Student: The target is a bacterial methylmalonyl-CoA epimerase, and the site is a helix with a neighbouring loop and strand. The binder is an antibody Fv, with its heavy chain (HC) and light chain (LC) each numbered sequentially.

Target sequence: MLKKIDHIGIAVRDLDAAVQKYSALFRKPADHLEEIAAQKVSVAMFRAGESSVELLQGTADDSPISRFVEKNGEGIHHICYAVADLNAALAAAEEAGMSPIPQENDRGAGGYRIAFLHPKTTGGVLIELVEK

Starting Fv: VH: EVQLQESGPSLVKPSQTLSLTCSVTGDSVTSHNWSWIRKFPGNKLEYMGYIDPDGVTFYHPSLKSRISITRDTSKNQHYLQLSSVTTEDTATYYCANLARGYWGEGTLVTVSA VL: DIVLTQSPATLSVTPGDSVSLSCRASQSISYFLHWYQQKSHESPRLLIKYVSALSSGIPSRFSGSGSGTDFTLSINSVETEDFGMYFCQQHYDPPITFGGGTKLEIK

The two are predicted to dock like this:
């Protein structure tokens, strides 16, 4: 069962520059900064009520974020929903016709379990599920 | 309720093409991936392939040269063809929707000279 | 191909016993592991998806656990209708593969 929108992920070319812009917009520094080596990304989180904006920069040319920016430019990369039980959520999504994407690393920011649903099966949106 | 029913010949001679039909009721052949699986004597299950909602197919690499999965959306059916069969293709053949856990009743096909 | 090794091949029990069936993958498959039951002359029946998600209509005495390479199907207090074959299946990396099965039989 979906609890909330946990965050919206935005792919950027230059995380430091994006953080400056978003700090001005939110009138605060980023609430959390992290490098996730297994995912080859650096992230900055800005809390907006119950949800966050997650700015993402790839740390290598083969990063999913770097590939996204190369093909599409900067922009919204994914929407993440929080769930209580990831395994049950994946089964329900698959029953509804949304396809989980197997991942070598199933941990995201903060070490939470994560999974992704393929955008071809969700109406064009890369959906992330995080277990909290 | 979703129902899947396999149909086709139960006996096929070596070197011929095995042709089976899966009739789907209660769901659409374009709504999900629709799969073929076979069970050999000795209880070994082998995944053969699927056809996706857009009509794109995936085949097990060992069968790729001999297998064809197609569909007819107006009849709500999908089909398996396996060419150049041998006695080693003797198995019970199932159509299935693995995402939802629906399986047909299965049909035994014997390949014998 | 990802090989799924199920053990034991046969498990003989008395109704009321609790049992655990093992499935081991040849490489990590994260949580992309599913369980099926197949009784004589029947089609496979989906029991559990994604390690632990009980399929609709499956009794709560069935449960699953594990991750990565080691997975377990548990049946708490086996009932007479539970005897039959049990298969694990992975959907992590193509092609989809099944385990060789465990036969649960009455002692």

Tutor: All structures and binding changes here come from computation, with nothing measured in a lab. At the start, LC Y50 lies against target N87, L90, A91, E94 and P100, hydrogen bonding to E94 and, through its own backbone, to N87. Target E94 also forms a salt bridge with LC K49 and touches HC A99. HC R100 bonds to the backbone of target E95, and LC S52 to target N87.

Along the loop, LC F32 rests on target P100 and P102, LC Y92 covers target P102 and Q103, and LC S30 bonds to target D106. LC Y31 reaches target R113 on the strand. The best design so far is our template at each step.

Student: Is the LC Y31F and LC Y50H variant going to bind the target worse?

Tutor: Yes, it is predicted to be far worse. LC Y31F removes the hydroxyl that bonds to the backbone of target I114, while LC Y50H puts a smaller, more polar ring against the helix. The variant has no reliable placement, and either mutation could be responsible. The template stays.

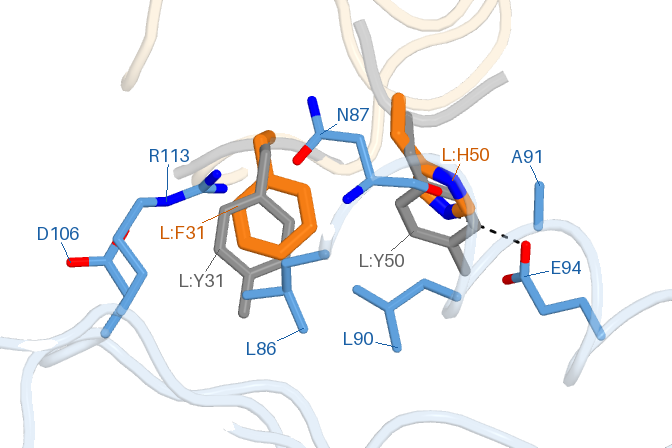
LC Y50H and LC Y31F near target N87, L90, E94, D106 and R113, with old side chains gray, new ones orange and target residues blue. In every panel, a dashed line is a polar contact in that particular model; the text follows the consensus of the predictions, so the two can differ.

Student: In which direction do HC A99K and LC Y50N shift affinity?

Tutor: Downward, with a large predicted drop, so neither is kept. Both original residues touch target E94. Lysine might pair with that acid but needs more room, and asparagine cannot cover the helix as a ring does. These are only inferences, since the new pose is uncertain.

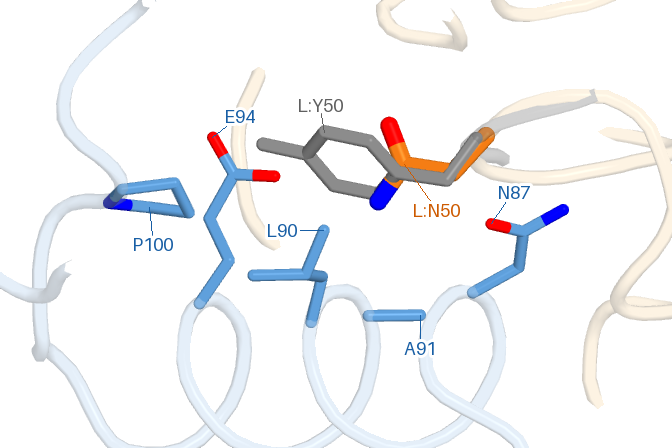
LC Y50N, laid onto the earlier design's pose, with target N87, L90, A91, E94 and P100.

Student: Does binding survive HC H32I and LC Y92I intact?

Tutor: No, predicted binding weakens, and the template stands. LC I92 touches target Q103 and E104 but loses the tyrosine's bonds to their backbones and its contact with P102. HC I32 gives up a faint contact with the end of the helix. HC R100 also lets go of target E95, and LC Y31 of target R113, so the losses are widespread.

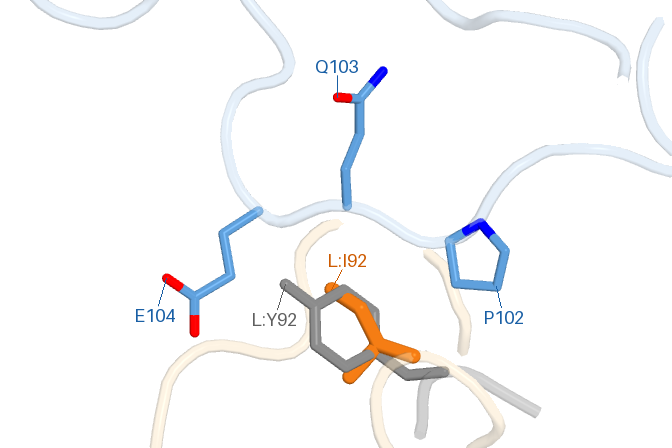
LC Y92I with target P102, Q103 and E104.

Student: Is binding worse or better with HC R100K and LC F32M?

Tutor: Much worse in the prediction, so both are dropped. Lysine keeps the charge beside target E95 but has fewer ways to hydrogen bond. Methionine removes the flat face of LC F32, a natural partner for target P100 and P102. No dependable pose emerges to show which loss matters.

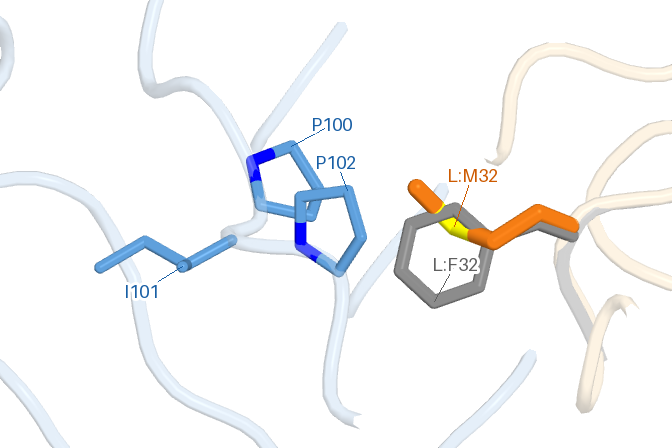
LC F32M with target P100, I101 and P102.

Student: Would the Fv bind better or worse after LC Y50F and LC A53Y?

Tutor: Far worse, as computed, and neither stays. LC F50 lacks the hydroxyl that bonds to target E94, and LC Y53 adds a large ring where alanine only grazes target N87, A88 and A91. A lost bond or crowding could explain it, but the variant cannot be placed reliably.

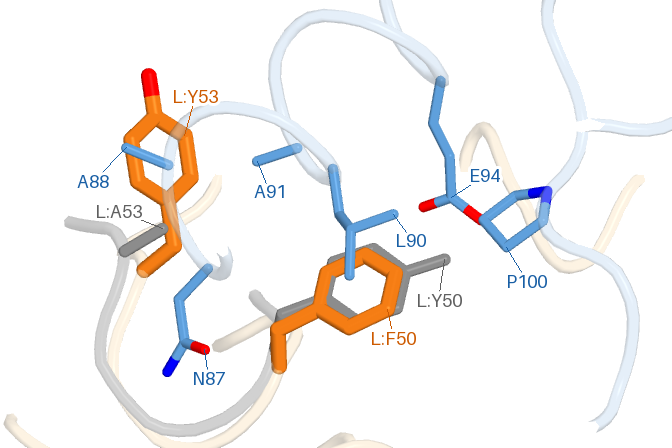
LC Y50F and LC A53Y with target N87, A88, L90, A91, E94 and P100.

Student: Would the HC R100K and LC F32W variant bind weaker than the template, or stronger?

Tutor: Much weaker, the prediction says, so the template holds. Tryptophan is still aromatic but may be too large for the phenylalanine's seat on target P100 and P102. With the pose unresolved and HC R100K present again, this step cannot separate the two mutations.

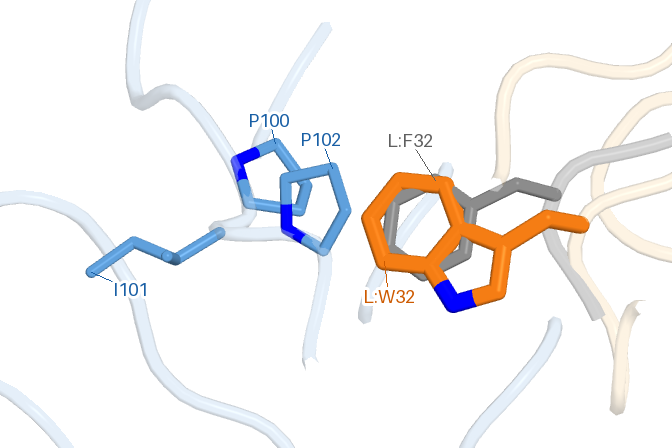
LC F32W with target P100, I101 and P102.

Student: Is the LC S30Y and LC Y50W variant going to bind worse?

Tutor: Yes, modelled binding falls sharply, and both are discarded. One bulky ring replaces the serine that bonds to target D106, and another replaces the tyrosine that bonds to target E94. No trustworthy pose results. Every replacement of LC Y50 so far has fared badly, though always alongside another mutation.

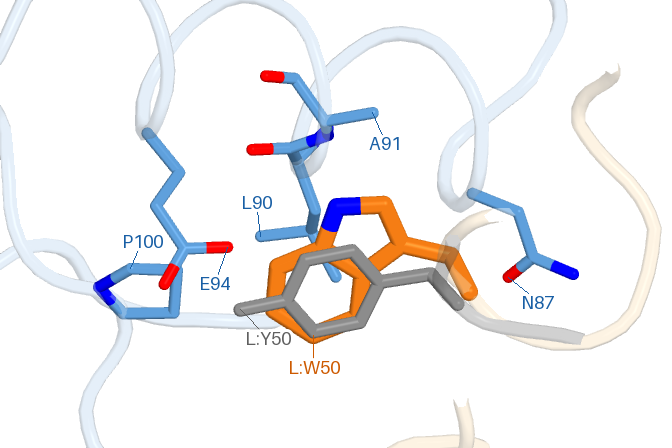
LC Y50W, laid onto the earlier design's pose, with target N87, L90, A91, E94 and P100.

Student: Which way do HC H32R and LC A53H move affinity?

Tutor: Downward, by prediction, so the template is unchanged. LC H53 settles against target A88 and A91, which alanine hardly reaches, while HC R32 loses the histidine's light touch on target E94 through G97. These contacts do not clearly explain the decline.

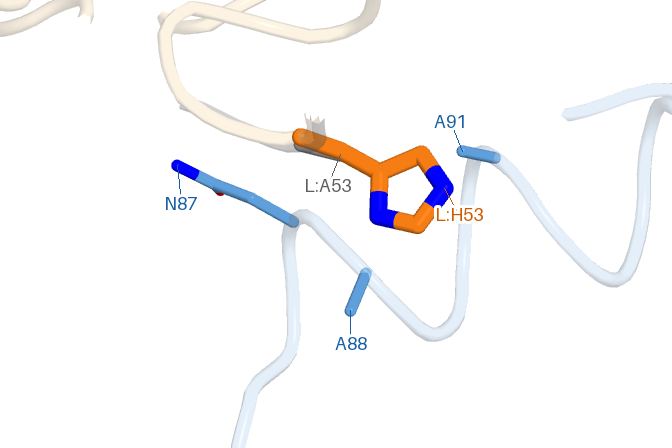
LC A53H with target N87, A88 and A91.

Student: Does binding survive HC D54E and LC S52T intact?

Tutor: Yes, and it is predicted to improve, making this the new template. HC D54 has no lasting contact, whereas glutamate, one carbon longer, forms a salt bridge with target K120. LC T52 keeps the serine's hydrogen bond to target N87 and adds a methyl group. The bridge is a plausible reason, but either mutation may contribute.

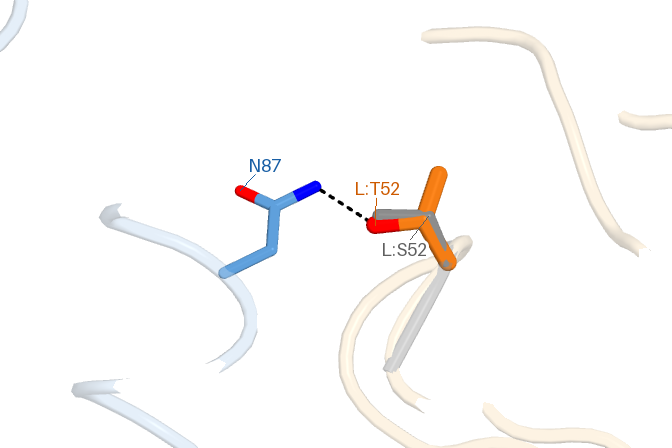
LC S52T with target N87.

Student: Is binding worse or better with LC Y31S and LC H91S?

Tutor: Better, as modelled, and both are carried forward. In this template LC Y31 simply leans on target R113, while the small serine hydrogen bonds to it, which may suit that charged side chain better. LC H91 skims target E94 and P102, and LC S91 skims only P102. The gain comes despite a lost salt bridge between HC D52 and target K120, and cannot be assigned to one mutation.

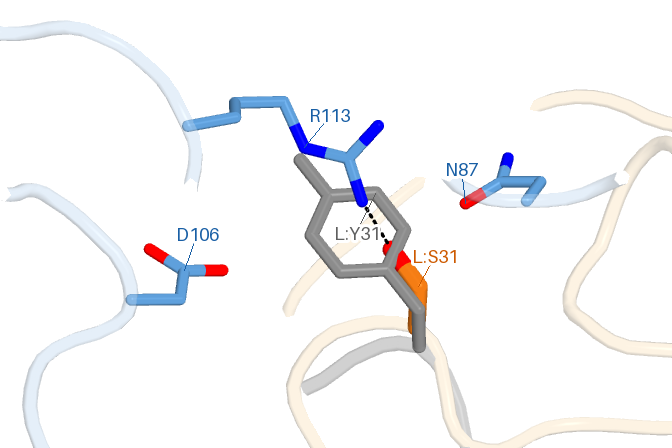
LC Y31S with target N87, D106 and R113.

Student: Would the Fv bind better or worse after LC S55R and LC Y92F?

Tutor: Better, according to the prediction, so both join the template. LC F92 gives up the hydrogen bond to the backbone of target Q103, but lies against E104 as well as P102 and Q103. The ring seems to matter more than its hydroxyl. Neither residue at LC 55 makes a steady contact, although arginine could complement this acidic site from a distance.

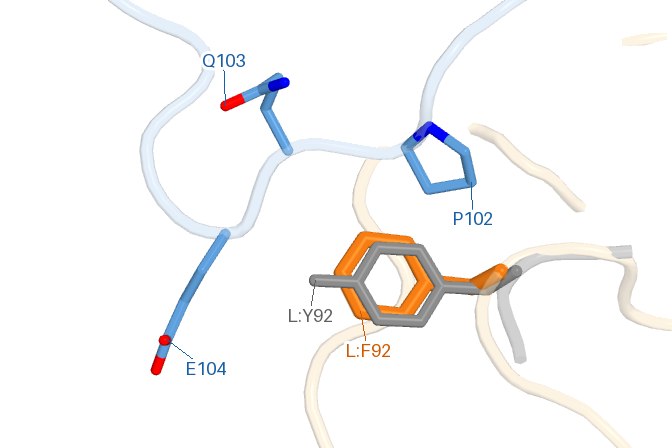
LC Y92F with target P102, Q103 and E104.

Student: Would the LC T52S and LC F92V variant bind weaker than the template, or stronger?

Tutor: It is expected to be weaker, so neither is kept. LC S52 still bonds to target N87, and LC S31 gains a bond there too. Valine, however, reaches only target P102, leaving Q103 and E104. Reduced coverage of the loop is a likely cause, though the lost methyl at LC 52 may count.

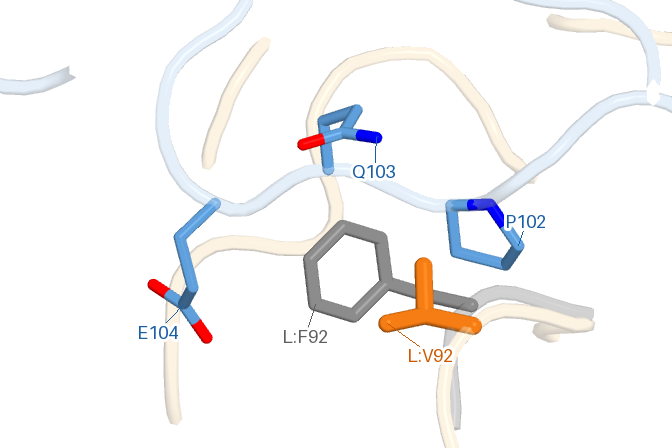
LC F92V with target P102, Q103 and E104.

Student: Is the HC R100K and LC S30N variant going to bind worse?

Tutor: No, about equally in the prediction, and the template stays. HC K100 still rests on target E95 but loses the bond to its backbone, which HC H32 now supplies. LC N30 trades the bond to target D106 for one to the backbone of Q103, while still touching D106. Tolerance of lysine here suggests that the LC F32 mutations drove the earlier large drops, although the template has since changed.

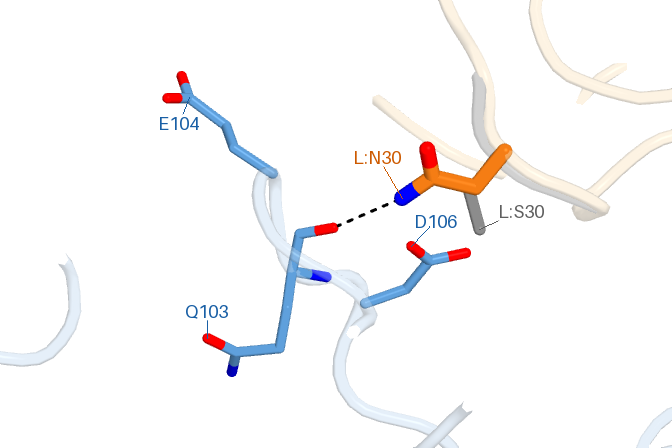
LC S30N with target Q103, E104 and D106.

Student: In which direction do HC H32N and LC S30N shift affinity?

Tutor: Neither; predicted affinity is about level, so they are not adopted. LC N30 again switches its bond from target D106 to the Q103 backbone. HC N32 brushes only target G97, where histidine also brushes E94 and E95. Such marginal contacts probably contribute little.

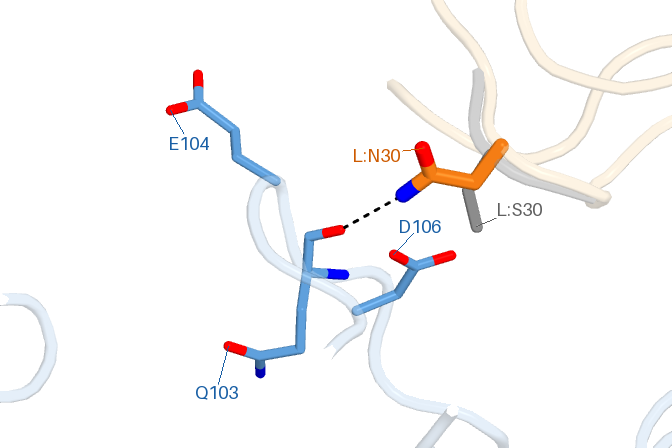
LC S30N beside target loop residues Q103, E104 and D106.

Student: Does binding survive HC V56S and HC R100K intact?

Tutor: Yes, computed binding is about the same, and the template is retained. Neither valine nor serine at HC 56 steadily touches the target. HC K100 stays against target E95, and HC H32 again takes over the backbone bond, which may compensate.

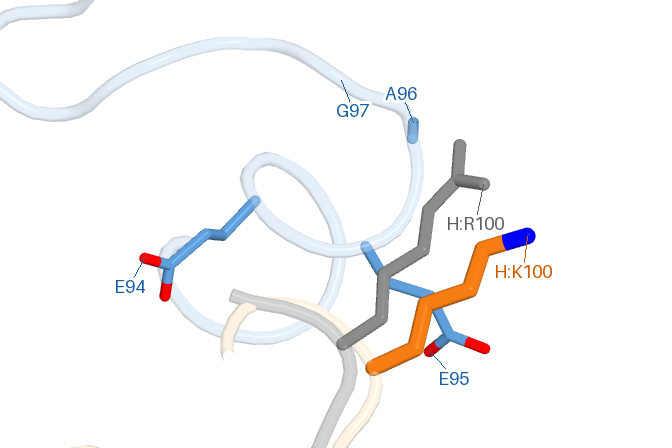
HC R100K with target E94, E95, A96 and G97.

Student: Is binding worse or better with LC S30N and LC D93S?

Tutor: Neither, as modelled, so these are left out. LC N30 makes the same exchange of bonds between target D106 and Q103, apparently an even trade. LC 93 has no stable contact before or after, so its charge seems unimportant.

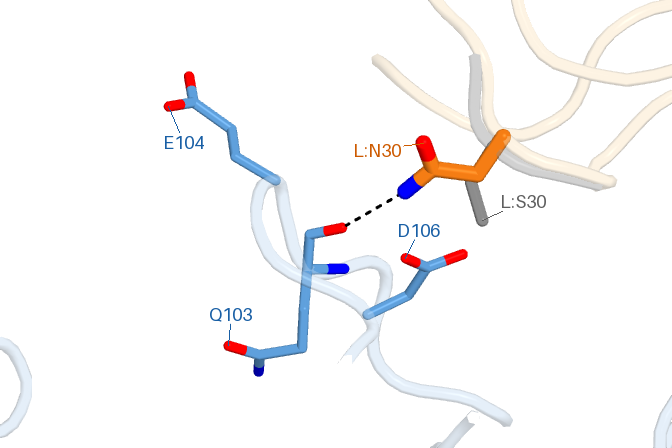
LC S30N near target Q103, E104 and D106.

Student: Would the Fv bind better or worse after HC R100N and LC S31A?

Tutor: It is predicted to be similar, and the template stands. HC N100 loses the backbone bond to target E95 and only grazes that residue. LC A31 loses the bond to target R113, just brushing it and N87. Both bonds therefore look dispensable, which cautions against crediting the earlier gain to the serine's hydrogen bond.

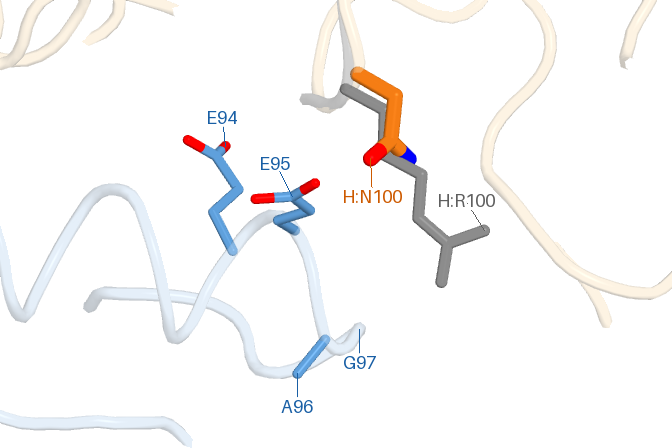
HC R100N with target E94, E95, A96 and G97.

Student: Which design is best overall?

Tutor: The one carrying HC D54E with LC Y31S, S52T, S55R, H91S and Y92F. It is predicted to bind far better than the start, with a confidently modelled interface.

Final Fv: VH: EVQLQESGPSLVKPSQTLSLTCSVTGDSVTSHNWSWIRKFPGNKLEYMGYIDPEGVTFYHPSLKSRISITRDTSKNQHYLQLSSVTTEDTATYYCANLARGYWGEGTLVTVSA VL: DIVLTQSPATLSVTPGDSVSLSCRASQSISSFLHWYQQKSHESPRLLIKYVTALRSGIPSRFSGSGSGTDFTLSINSVETEDFGMYFCQQSFDPPITFGGGTKLEIK

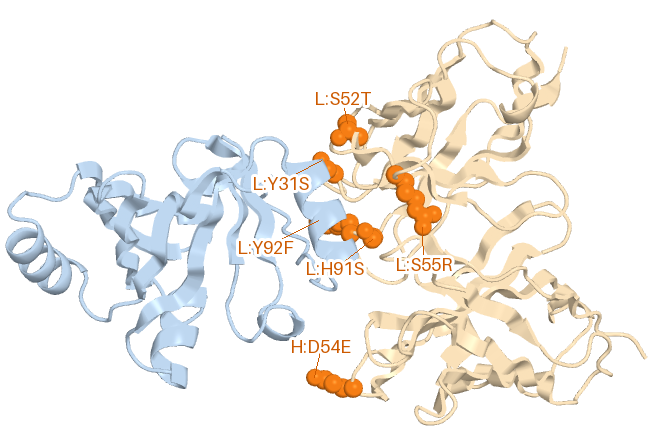
The whole final complex, with the target pale blue, the binder pale orange and side chains that differ from the start as orange spheres.

Student: What does this target want from a binder?

Tutor: The predictions favor three light-chain rings: LC Y50 across the helix and bonded to target E94, LC F32 on target P100 and P102, and LC F92 along target P102 to E104. Around them, LC K49 pairs with target E94, the small HC A99 sits beside that acid, and LC T52 bonds to target N87. The bridge to target K120 is not among the final contacts, so its value is uncertain.

The edges appear more forgiving, accepting serine or asparagine at LC 30, serine or alanine at LC 31, and arginine, lysine or asparagine at HC 100. The predictions disfavor replacing LC Y50 or LC F32, putting a branched aliphatic residue at LC 92, or enlarging LC A53. Because the mutations all come in pairs, each of these preferences remains an inference.